Q: What surface does this antibody Fv cover on its target, a bacterial antibiotic biosynthesis monooxygenase?

A: A largely hydrophobic patch, running from a helical region through a loop into a strand.

Q: The target sequence is: MSKTAVIAKIVAAPGRRDEAVSVLEKLFSAVSEEPGTEQYILHTDTRDEDTIWMYELYTDDEALAVHSSSETMAIVFGEIGPLLGAAPELIVLEAKRAKATDV

The starting antibody, numbered sequentially along each chain, is: VH: QVQLVESGPGRVKPSQTLSLTCTVSGDSIDGYSDYLNWIRQPAGKELEWIGRIIIGFGPLYNPSLKSRVTISVDRSKNEFSLTLNSVTAADTAVYFCGRDRQSLKDDYWGQGTLVTVSS VL: AIQMTQSPSTLSASVGDRVTITCRASQDINNNLAWYQQKPGKAPKLLIYDASTLYSGVPTRFSGSGSGTEFTLTISSLQPDDFASYYCQQYGVYVTFGRGTKVEIK

The predicted pose of the binder on its target:
Amino acid sequence: MSKTAVIAKIVAAPGRRDEAVSVLEKLFSAVSEEPGTEQYILHTDTRDEDTIWMYELYTDDEALAVHSSSETMAIVFGEIGPLLGAAPELIVLEAKRAKATDV
Amino acid sequence: QVQLVESGPGRVKPSQTLSLTCTVSGDSIDGYSDYLNWIRQPAGKELEWIGRIIIGFGPLYNPSLKSRVTISVDRSKNEFSLTLNSVTAADTAVYFCGRDRQSLKDDYWGQGTLVTVSS
Amino acid sequence: AIQMTQSPSTLSASVGDRVTITCRASQDINNNLAWYQQKPGKAPKLLIYDASTLYSGVPTRFSGSGSGTEFTLTISSLQPDDFASYYCQQYGVYVTFGRGTKVEIK
Repeated sequence: MSKTAVIAKIVAAPGRRDEAVSVLEKLFSAVSEEPGTEQYILHTDTRDEDTIWMYELYTDDEALAVHSSSETMAIVFGEIGPLLGAAPELIVLEAKRAKATDV
Repeated sequence: QVQLVESGPGRVKPSQTLSLTCTVSGDSIDGYSDYLNWIRQPAGKELEWIGRIIIGFGPLYNPSLKSRVTISVDRSKNEFSLTLNSVTAADTAVYFCGRDRQSLKDDYWGQGTLVTVSS
Repeated sequence: AIQMTQSPSTLSASVGDRVTITCRASQDINNNLAWYQQKPGKAPKLLIYDASTLYSGVPTRFSGSGSGTEFTLTISSLQPDDFASYYCQQYGVYVTFGRGTKVEIK
């Protein structure tokens, strides 16, 4: 079975991207306890100063469901809402091939 | 064709919890790009968005209601739910569930269910 | 929160009339504006999204215009099926509706 990947676009309100990054960084302690969350990478867009990109890799759809239903996700979303400039967008992908990479 | 149907009790006593379920048929909601919404409308009044949940991301709630609201998903049943705590008569409304694929693509609404808060 | 001021609240019109409904946002919402039609006892139906894009299956007599803070829904020639309530909606991070416009037979 192919692994499940997610690309998320998170747009901060003008001038609020660093604050949004700080709030999203709170997820990483919980994610480190999720064996089914195999990669979790927070990016800032190099051209659009308001945009954050997440790349996420999960063992399967159930692992994604475990991550998305966690208490930490609920807390972080309660904190990030006021910092957003647009509704988050997600693209769900089937991972077909990869070369392992440290980041 | 996609259909959304709200279900739950038509009457709730003050201070109790309102719970509703939206059952989706004709398509799967286990796709991770769906916006799953709850909206309500008191009789003769404006529509009020309660919140949404984005599968794979999480919930966003109307700030005026967020202290009392929970939206959750049961992907195995193709359903999503609304919980509203500590209800009063002001929560009497028709409650609609809605689904779109981000930016109102494939916008679908349930037919609505009346919930009356009374003793 | 973004507030939507919709006018008029009630509009009396005859079949064949050109009808114009306006909606003003309390801050710039770019083109994140939708128009819905609602008949009594029914769920709202999407007419226009992205301020001016006609939703699939909606008659071409409906059109939307505007950007930023000022938006307009126009029905070029009112038909019997168009007597209903109309709502604007902004759909950014949070969602806010206008108070609605009831279009009634004169």

What kind of evidence is there?

A: All structures and changes in binding here are computed predictions, not measurements. Each variant is built on the running best and compared with it.

Q: What do heavy-chain Y35V, I54P and G56R do?

A: The variant ranks lower than the start. Arg56 gains a salt bridge to target Glu56, but Val35 loses tyrosine's hydrogen bond to the target's Pro88 backbone, and Pro54 loses isoleucine's packing there. The losses may outweigh the new charge pair.

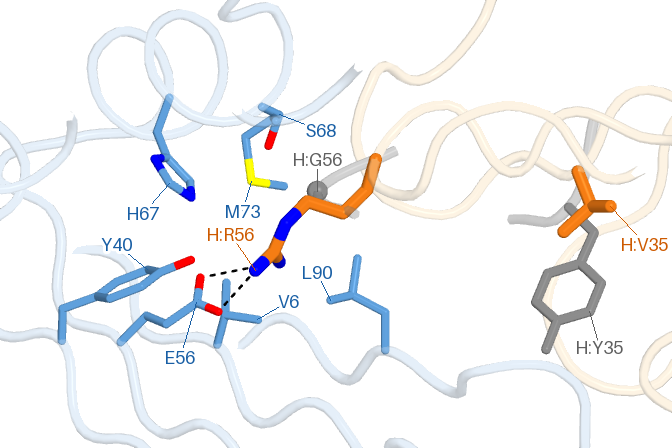
Heavy-chain G56R and Y35V with target Glu56, Met73 and Leu90; old side chains are gray, new ones orange and target residues blue. Throughout, dashed lines are the polar contacts of just the one model drawn; only those that persist from model to model count as bonds in the text.

Q: And heavy-chain I55V and L60F with light-chain G92Q?

A: This ranks higher and becomes the running best. Phe60 rests against target Gly81, Leu84 and Pro88, a surface leucine only skims, and Gln92 forms a backbone-to-backbone hydrogen bond with target Ala87. Position 55 stays marginal. No single mutation can take the credit.

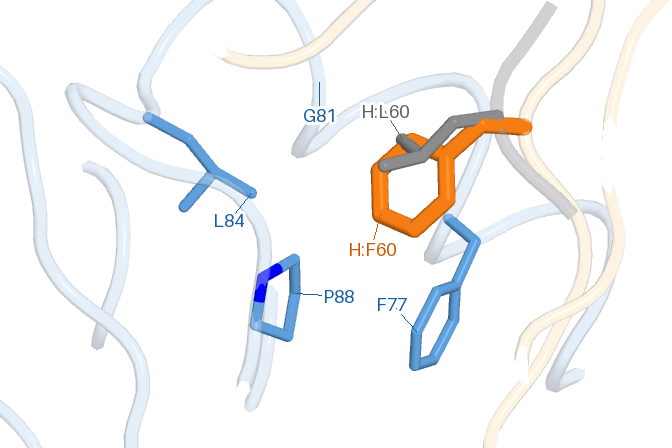
Heavy-chain L60F with target Phe77, Gly81, Leu84 and Pro88.

Q: How about heavy-chain S33D with light-chain V93T?

A: It ranks far lower. Beforehand, Ser33 hydrogen-bonds to the target's Leu90 backbone and Val93 covers target Leu84 through Ala86. Added charge and polarity may suit these spots poorly, but the variant cannot be placed reliably.

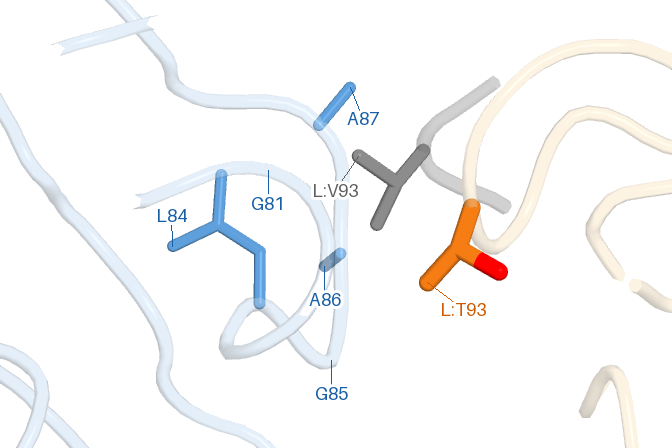
Light-chain V93T with target Leu84, Gly85 and Ala86.

Q: Suppose light-chain V93T comes with heavy-chain S33Y and P59W?

A: That ranks far lower too, and its binding position is uncertain. Large rings replace Ser33 and Pro59, the latter lying against target Ala74 and Phe77, so crowding is possible.

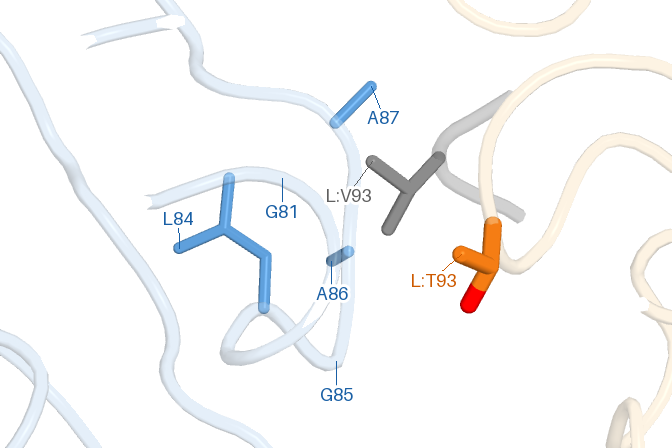
Light-chain V93T, overlaid on the earlier design's pose, with target Leu84 through Ala87.

Q: What does reverting with heavy-chain F60L do?

A: The rank is about unchanged, and Phe60 stays. Leucine gives up the ring's packing, while heavy-chain Gln102 regains a hydrogen bond to the target's Leu90 backbone. Phe60 alone therefore seems not to explain the earlier gain.

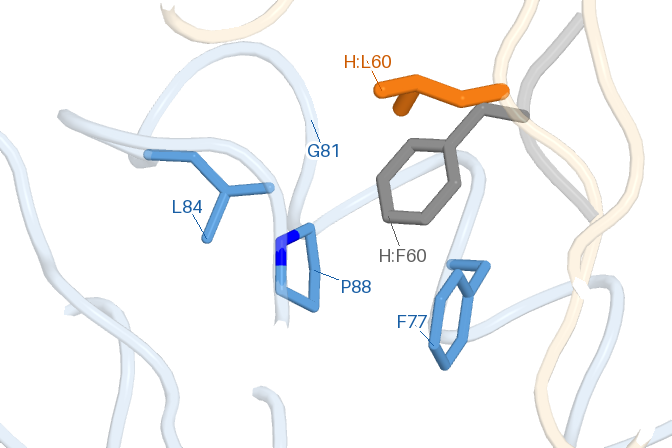
Heavy-chain F60L with target Phe77, Gly81, Leu84 and Pro88.

Q: And heavy-chain V55K?

A: Lysine ranks lower. Valine only grazes target Leu90, and lysine makes no lasting contact. Heavy-chain Ser33, Ile54 and Phe57 each lose a contact, despite some gains, so the effect may come through loop shape.

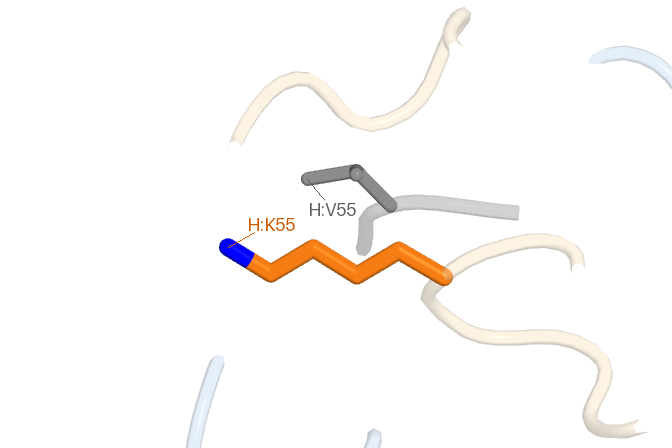
Heavy-chain V55K, with no target residue near enough to draw.

Q: What comes of heavy-chain S33G and I54L?

A: Together they rank higher and are carried forward. Leu54 reaches target Leu90 as well as Pro88. Gly33 gives up serine's hydrogen bond, but heavy-chain Tyr32 and Gln102 gain bonds to the target backbone at Asp61 and Leu90. Glycine may give its neighbours room to settle.

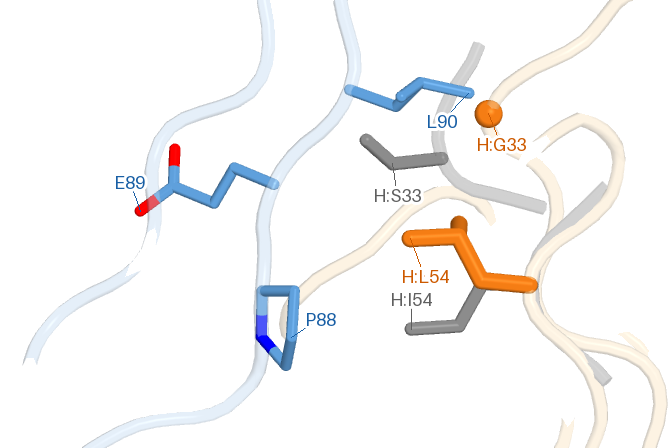
Heavy-chain I54L and S33G with target Pro88, Glu89 and Leu90.

Q: How does heavy-chain F57M fare?

A: It ranks higher, giving a new running best. Methionine keeps the ring's contacts with target Ala8, Ile10, Phe77 and Leu90 but drops Pro88. Heavy-chain Pro59 and Phe60 gain packing on the target helix, perhaps helped by a more flexible neighbour.

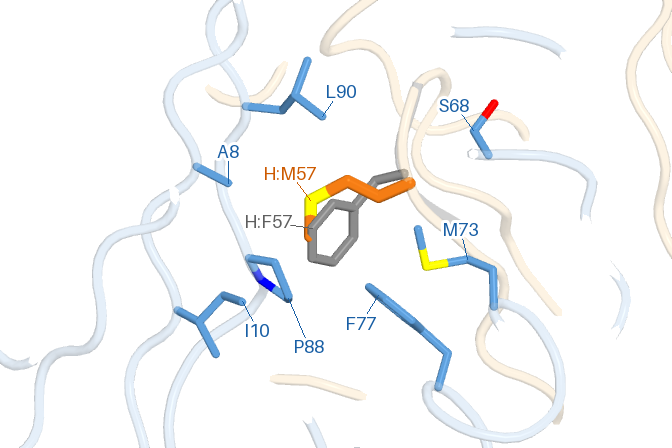
Heavy-chain F57M with target Ala8, Ile10, Phe77 and Leu90.

Q: What about light-chain N32Y?

A: The two rank about level, so it is not kept. Tyrosine reaches target Ala86, where asparagine has no stable contact, but this brings no evident benefit.

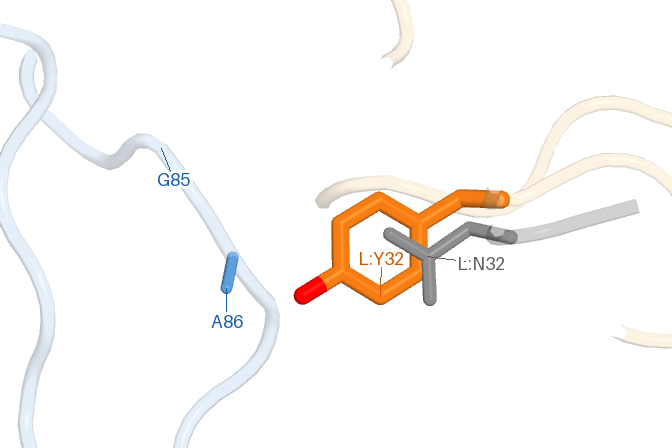
Light-chain N32Y with target Gly85 and Ala86.

Q: And heavy-chain G33Y?

A: This ranks far lower. Where glycine hardly meets the target, tyrosine lies against its Leu90 and Ile91 and bonds to its Val92 backbone. However, heavy-chain Tyr32, Leu54 and Met57 each lose a contact, suggesting that the ring displaces its neighbours.

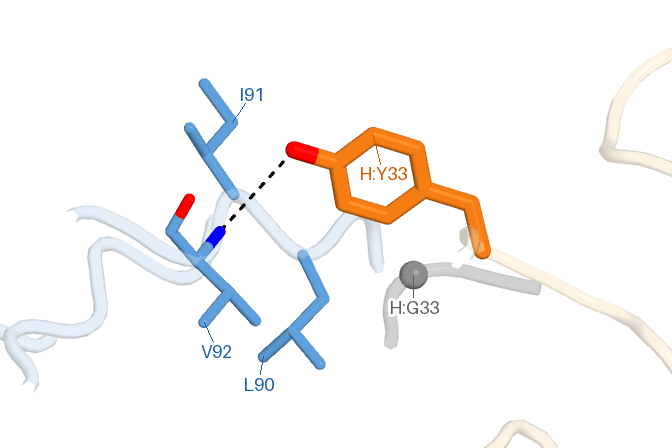
Heavy-chain G33Y with target Leu90, Ile91 and Val92.

Q: What if heavy-chain F60Y joins light-chain Q92R?

A: The pair ranks lower. Arg92 adds a hydrogen bond to the target's Gly85 backbone, but Tyr60 loses contact with target Gly81 and Leu84. Its hydroxyl may fit that nonpolar patch badly, though neither mutation is isolated.

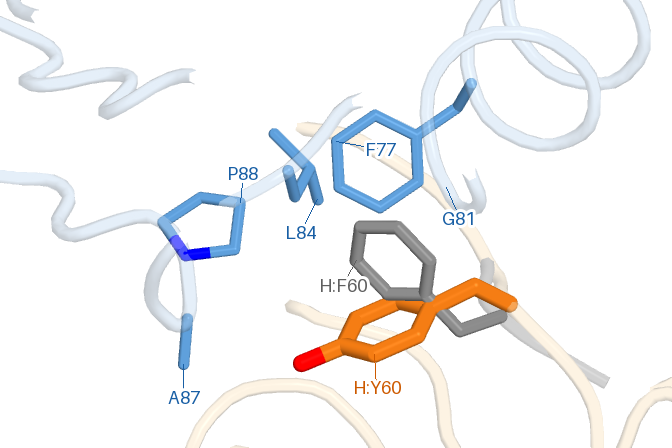
Heavy-chain F60Y with target Phe77, Gly81, Leu84 and Pro88.

Q: How do heavy-chain Y35V and P59V do with light-chain Q92D?

A: They rank lower. Val35 loses the bond to target Pro88, and Val59 the packing on target Ala74. Asp92 keeps the backbone bond to target Ala87, which needs no particular side chain, but leaves Gly85.

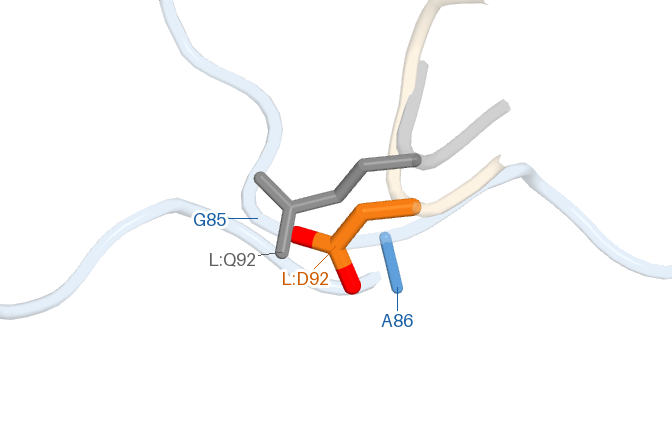
Light-chain Q92D with target Gly85 and Ala86.

Q: And heavy-chain Y35W, M57I and P59M?

A: That variant ranks far lower. Trp35 touches target Pro88 without tyrosine's hydrogen bond, branched Ile57 no longer reaches target Ala8 and Ile10, and Met59 only brushes the helix. Any of these could contribute.

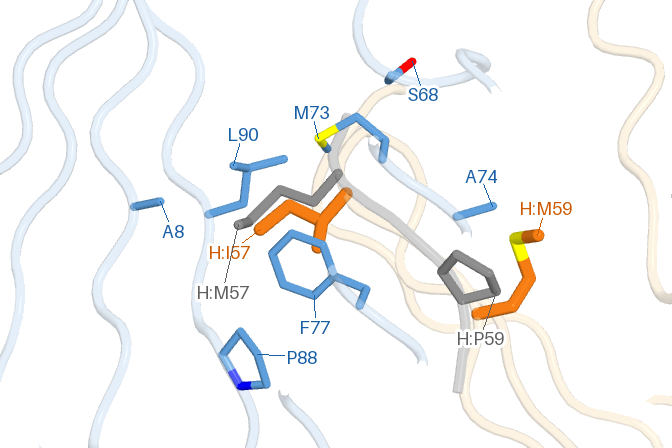
Heavy-chain M57I and P59M with target Ala8, Ala74, Phe77 and Leu90.

Q: What happens with heavy-chain M57S, S103R and D106E?

A: The trio ranks higher and becomes the running best. Of methionine's partners, Ser57 keeps only target Leu90, and positions 103 and 106 have no persistent contact before or after. The contacts do not explain this gain.

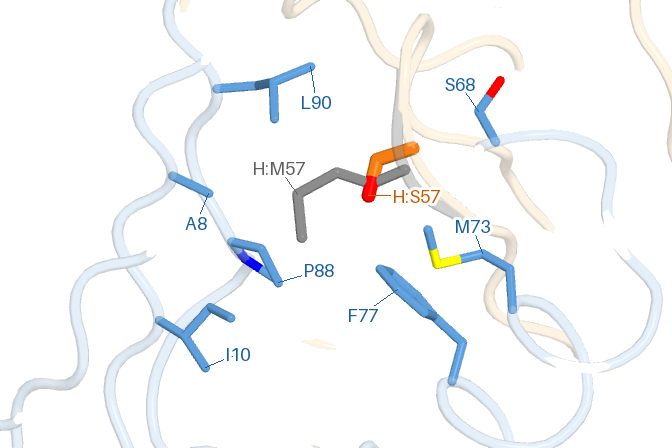
Heavy-chain M57S with target Ala8, Ile10, Phe77 and Leu90.

Q: How about heavy-chain G33Y, L54F and P59V?

A: These rank far lower. Tyr33 again bonds to the target's Val92 backbone, but Phe54 loses leucine's hold on target Pro88 and Leu90, and Val59 loses most contact with the helix. Bulk at 33 is a likely contributor, given its effect alone.

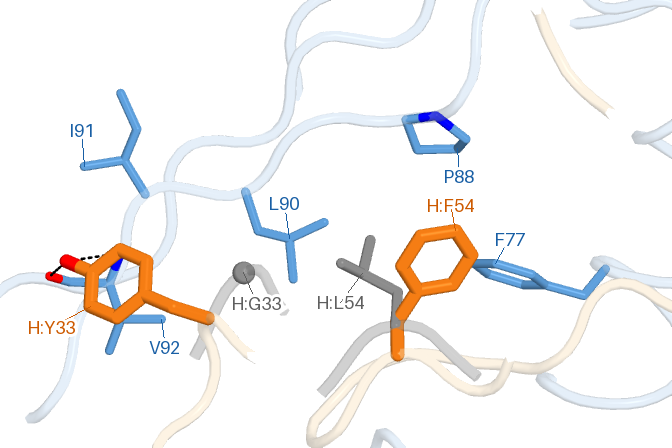
Heavy-chain L54F and G33Y with target Pro88, Leu90 and Val92.

Q: And heavy-chain Y35W with P59W?

A: The two tryptophans rank lower. Trp35 lies against target Ala87 and Pro88 but lacks the hydrogen bond, while Trp59 keeps target Ala74 and loses Phe77. Extra size apparently does not replace those interactions.

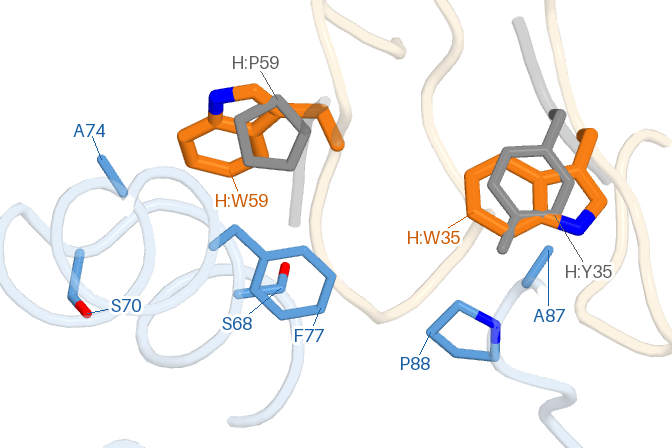
Heavy-chain P59W and Y35W with target Ala74, Phe77, Ala87 and Pro88.

Q: What does heavy-chain S57L do?

A: Leucine ranks lower than serine. It adds contact with target Phe77, but heavy-chain Pro59 loses the helix and heavy-chain Leu54 loses target Leu90. As with F57M, the effect on neighbours may matter more than the residue's own contacts.

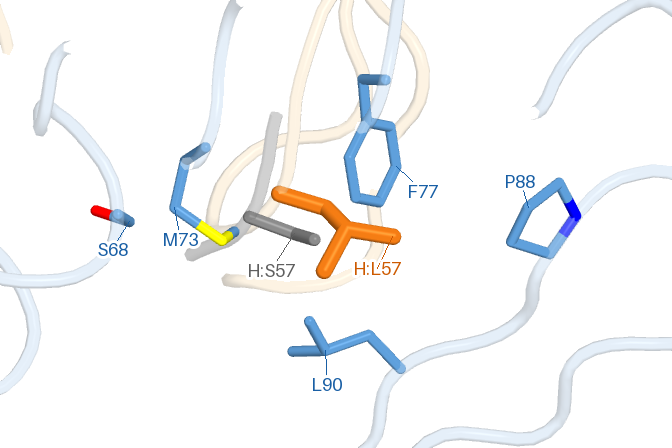
Heavy-chain S57L with target Phe77, Pro88 and Leu90.

Q: Which design is best overall?

A: The one carrying heavy-chain S33G, I54L, I55V, F57S, L60F, S103R and D106E with light-chain G92Q. It ranks far higher than the start, and its interface is predicted with confidence.

Its sequence is: VH: QVQLVESGPGRVKPSQTLSLTCTVSGDSIDGYGDYLNWIRQPAGKELEWIGRILVGSGPFYNPSLKSRVTISVDRSKNEFSLTLNSVTAADTAVYFCGRDRQRLKEDYWGQGTLVTVSS VL: AIQMTQSPSTLSASVGDRVTITCRASQDINNNLAWYQQKPGKAPKLLIYDASTLYSGVPTRFSGSGSGTEFTLTISSLQPDDFASYYCQQYQVYVTFGRGTKVEIK

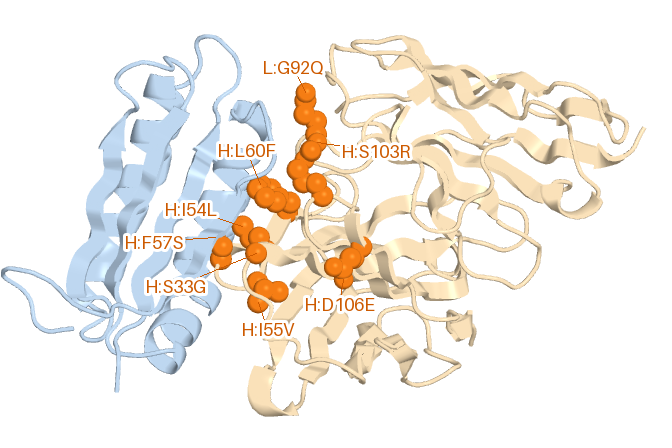
The whole final complex, with the target pale blue, the binder pale orange and side chains that differ from the start as orange spheres.

Q: So what does this target want from a binder?

A: The predictions favor nonpolar packing supported by hydrogen bonds to the target's backbone. Heavy-chain Leu54 covers target Pro88 and Leu90, heavy-chain Pro59 and Phe60 meet the helix around target Phe77, and heavy-chain Tyr35 bonds to the Pro88 backbone. Leucine serves about as well at 60. Light-chain Gln92, Val93 and Tyr94 hold the target stretch from Gly81 to Ala87, while heavy-chain Tyr32 and Arg75 give target Asp61 a hydrogen bond and a salt bridge.

In the heavy chain, they also favor a small residue at 33 and valine over lysine at 55. At 57, methionine outranks phenylalanine and serine outranks leucine, so a large hydrophobic side chain seems unnecessary. The clearest thing to avoid is tyrosine at 33. Every variant replacing heavy-chain Tyr35, heavy-chain Pro59 or light-chain Val93 also ranks lower, though always with other mutations present. Judge each new contact against what its neighbours lose.